Substitutions in a minibinder against an RNA-binding S4 domain protein

The target was an RNA-binding S4 domain protein from Alphaproteobacteria.

Target sequence: MRQGNPAALPRQRLDLWLWQARFFKTRALAAAVVSSGHLRLNGAKVGKPGHGVTPGDVLGFVQADRLRLVRVLGLAQRRGPSIEAQTLYLDLDAPSSPLE

Starting binder sequence: MKLLERILERFEKRPNSDDADRLLTLFDFHIGSSNDFAELEYLRRLARRAEEALKEKAKREGPTAELERFIRQFDDLDGAVNEQERKVEEARRQ

All structures and effects on binding were predicted by computer rather than measured.

Variant 1 changed aspartate 21 to methionine in helix 2 of the starting binder, where Asp21 hydrogen-bonded to the backbone of target Gly43. Predicted binding was improved, and this variant became the template for subsequent substitutions. Met21 lay against target Arg40, Asn42, Gly43, Val58, Leu59 and Leu69, while binder Gln73 moved its hydrogen bond from target Gly43 to Arg40. Covering this partly hydrophobic patch with a long, flexible side chain probably outweighed the lost polar contacts.

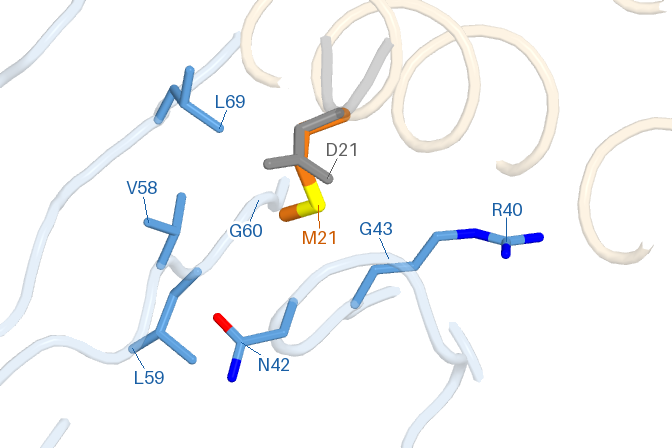
Aspartate 21 to methionine, with the old side chain in gray, the new one in orange and target residues, including Asn42, Gly43 and Val58, in blue. Here and below, any dashes link polar atoms that lie close in one sampled model; some don't hold up in repeat predictions, and the text doesn't count them.

Variant 2 changed arginine 6 to proline in helix 1, where the arginine only grazed target Glu100. Predicted binding was essentially unchanged, and the template was kept. Pro6 made no lasting contact, and binder Leu3 left target Leu67. Proline often disrupts helices, but may have been tolerated so near the start of the chain.

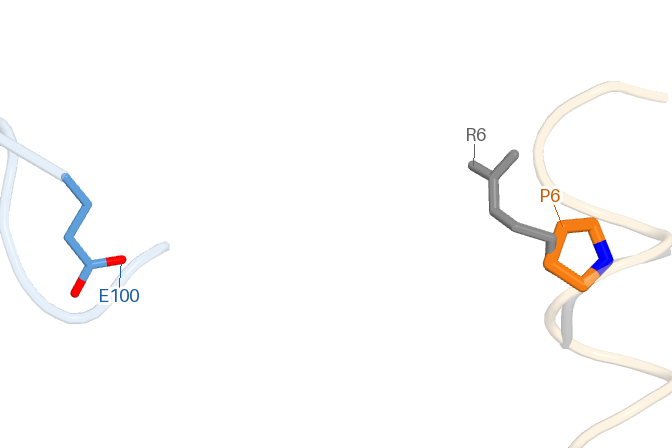
Arginine 6 to proline, shown with target Glu100.

Variant 3 combined aspartate 18 to serine with threonine 25 to aspartate, both in helix 2. Asp18 had touched target Leu69, and Thr25 had sat against target Gly60, Phe61 and Leu67. The variant ranked far lower than the template. It could not be placed reliably on the target, so its contacts were unknown. Burying a charge at position 25 would plausibly be costly, although the two substitutions were not separated.

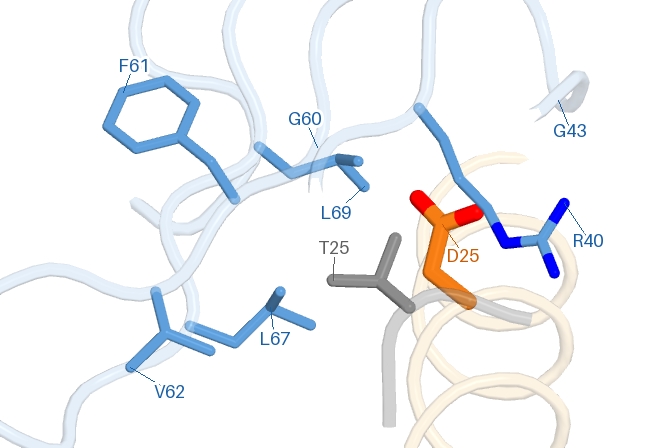
Threonine 25 to aspartate, with target residues including Gly60, Phe61 and Leu67.

Variant 4 changed isoleucine 7 to lysine at a helix 1 position in marginal contact with target Leu67. This was expected to reduce affinity. Lys7 had the same marginal contact, but binder Leu3 no longer rested on Leu67. Variant 2 had lost that packing without penalty, so the contacts did not readily explain the result.

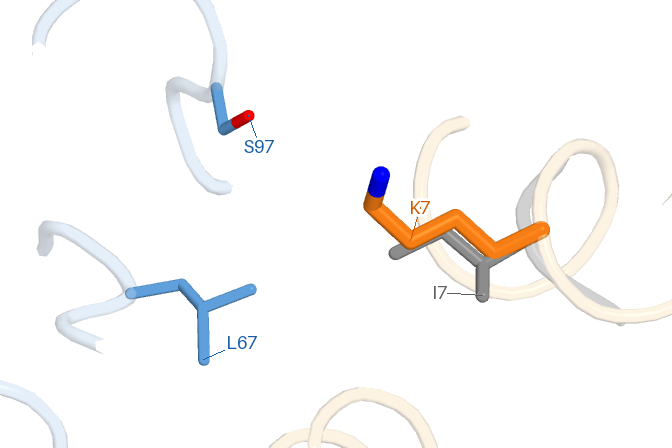
Isoleucine 7 to lysine, near target Leu67 and Ser97.

Variant 5 changed methionine 21 to glycine, at the residue that spanned the target patch around Asn42, Gly43 and Val58. It was expected to be a weaker binder. Gly21 only brushed target Leu69. Binder Phe70 and Gln73 gained contacts with target Asn42 and Ala44, respectively, but these apparently could not replace the packing of the methionine.

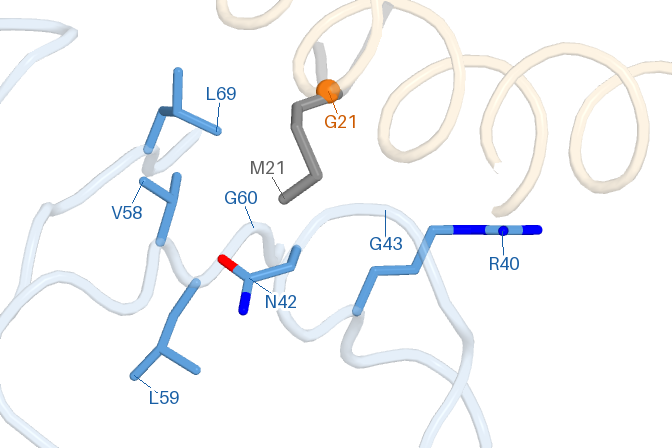
Methionine 21 to glycine, with target residues including Asn42, Val58 and Leu69.

Variant 6 paired phenylalanine 29 to leucine in helix 2 with phenylalanine 70 to asparagine in helix 4. Phe29 had leaned on target Val62 and Leu99, whereas Phe70 had scarcely reached target Gly43. Predicted binding was reduced. Leu29 kept only a faint contact with Val62, and Asn70 had no persistent partner. The smaller leucine may have left a hydrophobic surface uncovered, though either substitution could have been responsible.

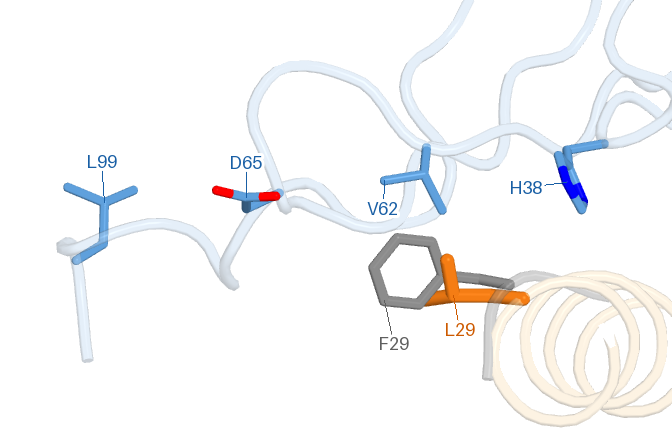
Phenylalanine 29 to leucine, with target His38, Val62, Asp65 and Leu99.

Variant 7 changed aspartate 28 to glycine in helix 2, where Asp28 formed salt bridges with target Arg40 and Lys45. It ranked about level with the template, which was retained. Gly28 just skimmed target His38 and Arg40, and binder Asp18 and Met21 lost some packing, while the binder's first residues gained backbone hydrogen bonds to target Leu99 and Glu100. Those bonds may have compensated, or the salt bridges may have been worth little, as is common where water competes for the charges.

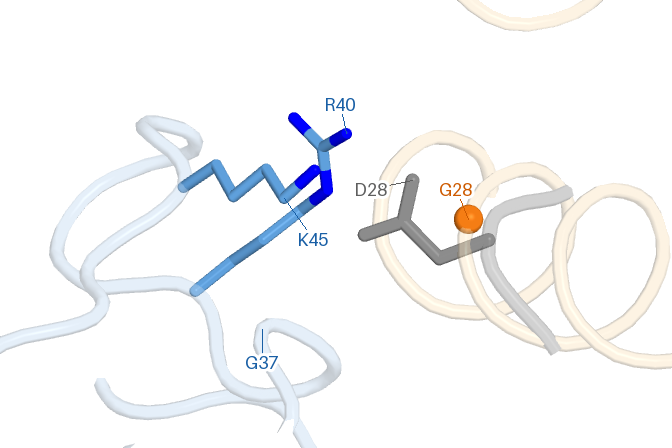
Aspartate 28 to glycine, with target Gly37, Arg40 and Lys45.

Variant 8 carried lysine 2 to histidine in helix 1 and arginine 22 to glycine in helix 2. Lys2 had hardly touched target Glu100. Arg22 had lain along target Leu67 and Leu69, hydrogen-bonded to the Leu92 backbone and formed a salt bridge with Asp93. The pair was predicted to destabilize the complex greatly. His2 remained peripheral, and Gly22 only grazed the two leucines, although binder Arg10 picked up the bridge to Asp93. Loss of Arg22, which supplied both a nonpolar stem and a charged tip, was the likelier cause, but it was not tested alone.

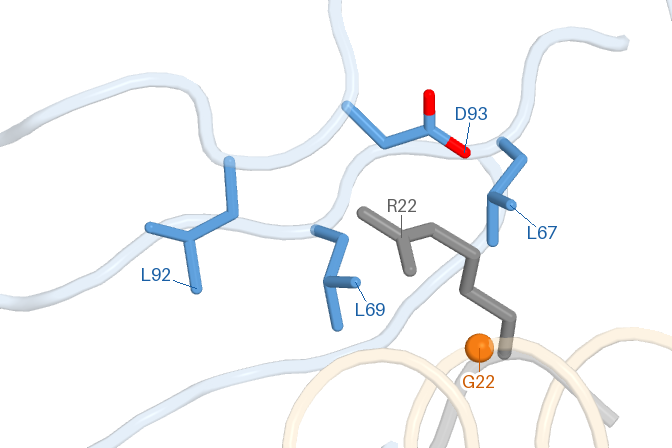
Arginine 22 to glycine, with target Leu67, Leu69, Leu92 and Asp93.

Variant 9 changed leucine 24 to glutamine in helix 2, where the leucine rested against target Arg40. It ranked lower. Gln24 still met Arg40, but binder Gln73 traded its hydrogen bond to that arginine for one to the target Gly43 backbone, and binder Met21 lost target Leu69. A nonpolar leucine may have better suited the hydrocarbon portion of Arg40.

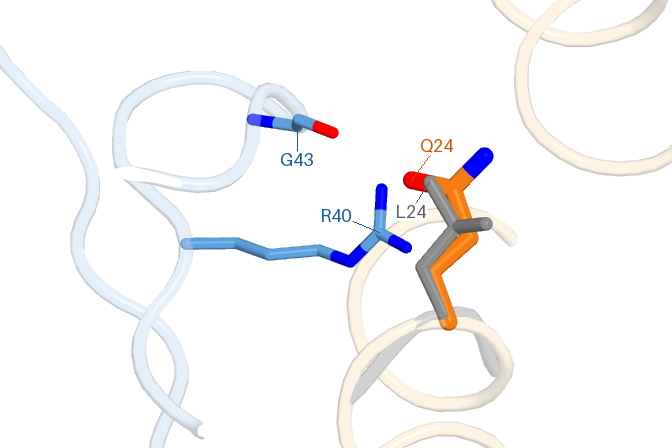
Leucine 24 to glutamine, beside target Arg40 and Gly43.

Variant 10 changed methionine 21 to glutamate, at the side chain covering target Val58, Leu59, Leu69 and the loop around Asn42. The substitution was expected to reduce affinity. Glu21 retained only Asn42 and Val58 as partners. Its length was similar to methionine's, so its charge was probably the poor match for this patch.

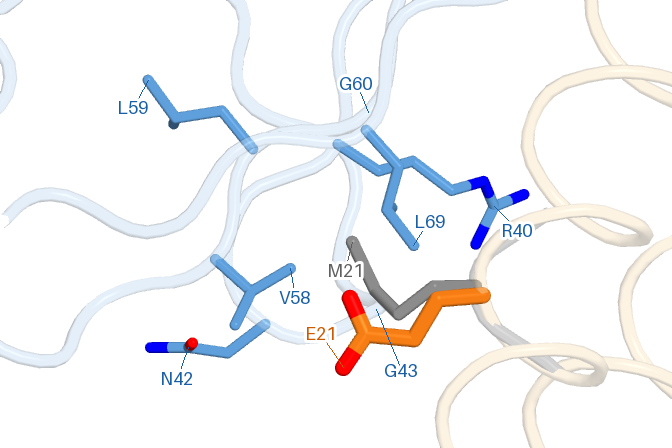
Methionine 21 to glutamate, with target residues including Asn42, Val58 and Leu59.

Variant 11 joined leucine 24 to phenylalanine with glutamine 73 to alanine. Leu24 had packed against target Arg40, while Gln73, in helix 4, had hydrogen-bonded to that arginine and touched target Gly43. Predicted binding was sharply reduced. The binder shifted on the target, Phe24 met Gly43 instead of Arg40, and Ala73 made no stable contact. Crowding by the ring, loss of the hydrogen bond or both could have accounted for this.

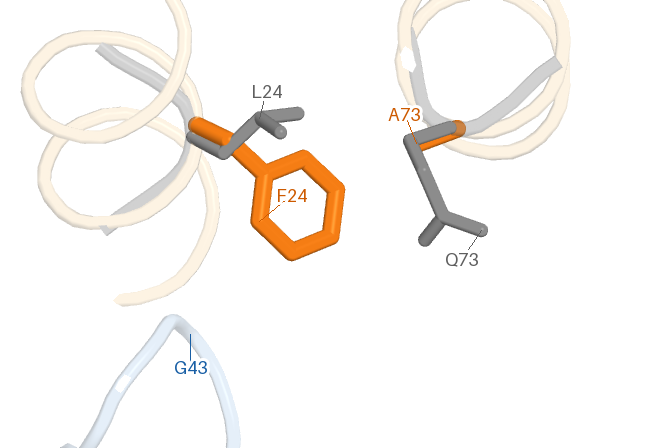
Leucine 24 to phenylalanine and glutamine 73 to alanine near target Gly43, with the old binder laid onto the new pose.

Variant 12 introduced arginine 69 to phenylalanine and alanine 80 to aspartate, at helix 4 positions that had no consistent contact with the target. The pair was expected to enhance affinity, and this variant, which kept Met21, became the template. Phe69 lay on target Gly43 and Ala44, and Asp80 took over the salt bridge to target Lys45 from binder Asp28, while Met21 lost target Leu69. A ring over small loop residues and a complementary charge were both plausible gains, but their shares could not be separated.

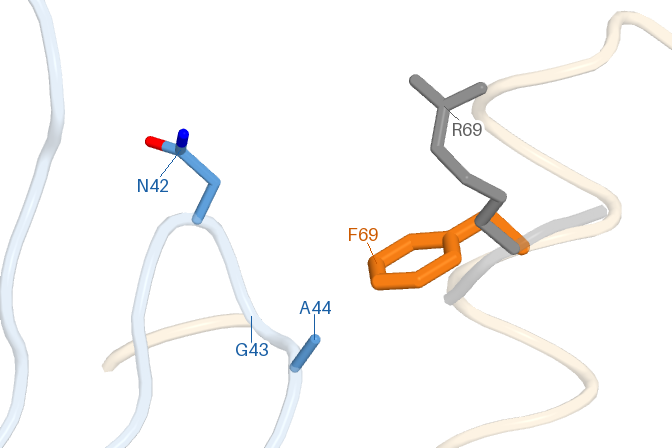
Arginine 69 to phenylalanine, with target Asn42, Gly43 and Ala44.

Variant 13 combined methionine 21 to histidine with leucine 24 to tyrosine. In the new template, Met21 touched target Asn42, Gly43 and Val58, and Leu24 touched target Arg40. This was expected to be a much weaker binder. His21 contacted target Asn42, Val58 and Leu69, and Tyr24 contacted target Arg40 and Gly43. The contacts alone did not explain the drop, though rigid rings may have fitted less comfortably than the aliphatic side chains.

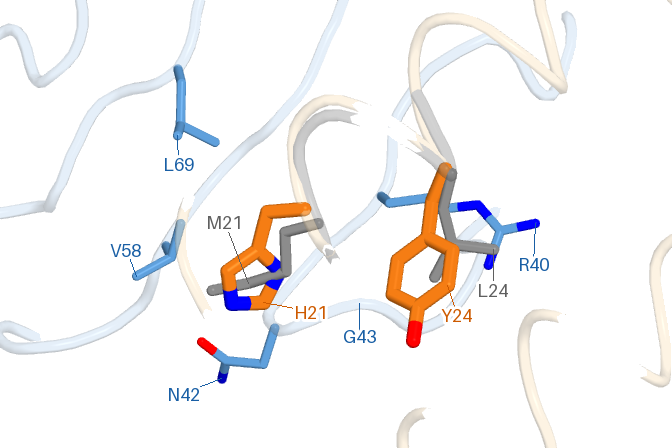
Methionine 21 to histidine and leucine 24 to tyrosine, with target Arg40, Asn42, Gly43, Val58 and Leu69.

Variant 14 changed threonine 25 to asparagine, where the threonine nestled against target strand residues Gly60, Phe61 and Leu67. It ranked far lower. Asn25 kept Gly60 and Leu67 but lost Phe61, and binder Leu3 came away from Leu67. The site probably favored threonine's compact, branched shape and methyl group over a more polar amide.

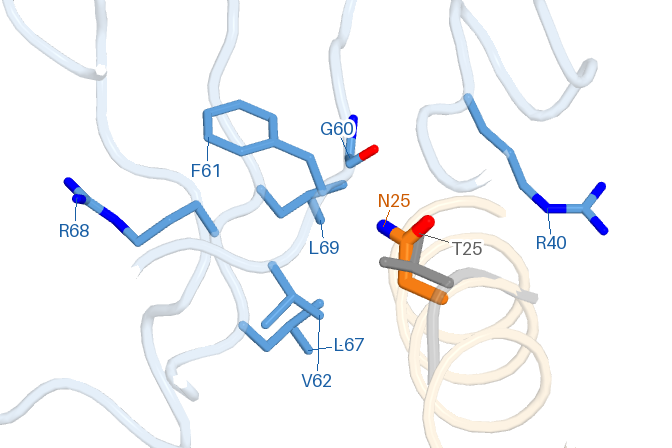
Threonine 25 to asparagine, with target residues including Gly60, Phe61 and Leu67.

Variant 15 changed leucine 24 to tyrosine alone, at the contact with target Arg40. The substitution was predicted to destabilize the complex severely, and no dependable binding arrangement emerged. Tyrosine was therefore enough to cause a large drop without the histidine of variant 13. Together with the phenylalanine and glutamine variants, this suggested that position 24 needed a nonpolar side chain of modest size.

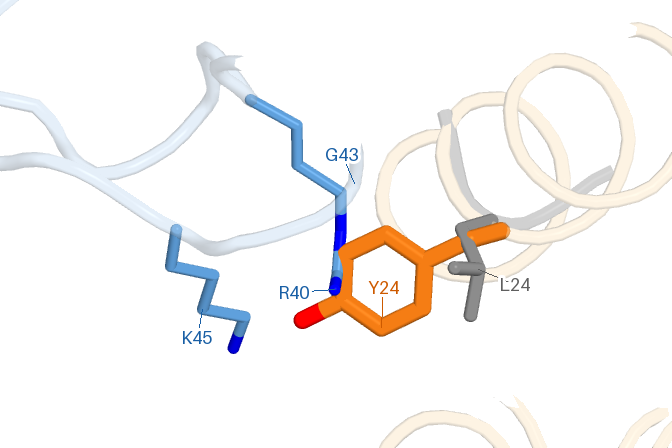
Leucine 24 to tyrosine, with the variant laid onto the earlier design's pose near target Arg40, Gly43 and Lys45.

Variant 16 paired threonine 25 to glutamine with aspartate 80 to tryptophan. Thr25 had contacted target Gly60, Phe61 and Leu67, and Asp80 had bridged to target Lys45. Predicted binding was greatly reduced. Gln25 lost Phe61, and Trp80 lay against Lys45, whose salt bridge returned to binder Asp28. Binder Leu3 and Asp28 also lost packing against target Leu67 and Arg40, respectively. The resemblance to variant 14 pointed to position 25, although the tryptophan may have contributed.

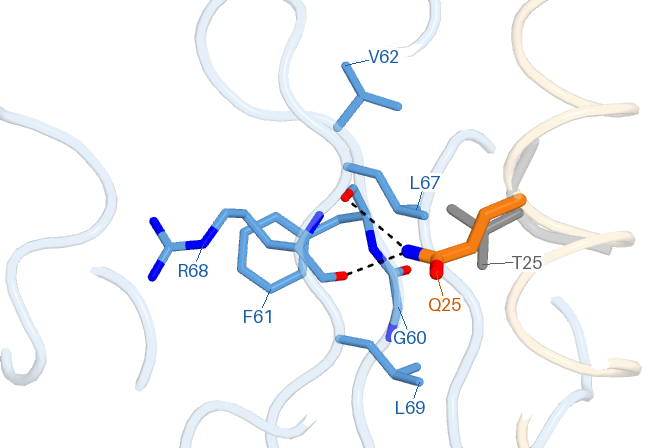
Threonine 25 to glutamine, with target residues including Gly60, Phe61, Val62 and Leu67.

The best design overall was variant 12, carrying aspartate 21 to methionine, arginine 69 to phenylalanine and alanine 80 to aspartate. It ranked far higher than the starting binder, and its interface was predicted with confidence.

Final binder sequence: MKLLERILERFEKRPNSDDAMRLLTLFDFHIGSSNDFAELEYLRRLARRAEEALKEKAKREGPTAELEFFIRQFDDLDGDVNEQERKVEEARRQ

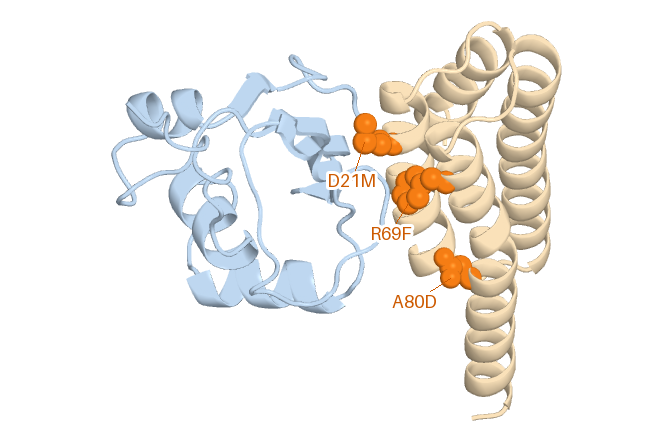
The whole final complex, with the target in pale blue, the binder in pale orange and the side chains that differ from the start as orange spheres.

Against this target, the predictions favored an interface carried by binder helix 2. They preferred a long, flexible, nonpolar side chain at position 21 over target Val58, leucine at 24 against target Arg40, and a compact threonine at 25 on target Gly60, Phe61 and Leu67. Paired substitutions gave less direct support for arginine at 22, reaching across target Leu67 and Leu69 to Asp93, and for phenylalanine at 29 on target Val62 and Leu99. In helix 4, also on the evidence of pairs, they favored an aromatic ring at 69 over target Gly43 and Ala44 together with an acid at 80 beside target Lys45, and possibly glutamine at 73 to hydrogen-bond with target Arg40.

The predictions disfavored glycine or an acid at binder position 21, glutamine or aromatic rings at 24, asparagine and probably aspartate or glutamine at 25, and lysine at 7. Positions 6 and 28 tolerated the substitutions tried, even though Asp28 made salt bridges, which suggested that a close fit at 21, 24 and 25 mattered more to predicted binding than those charge pairs did.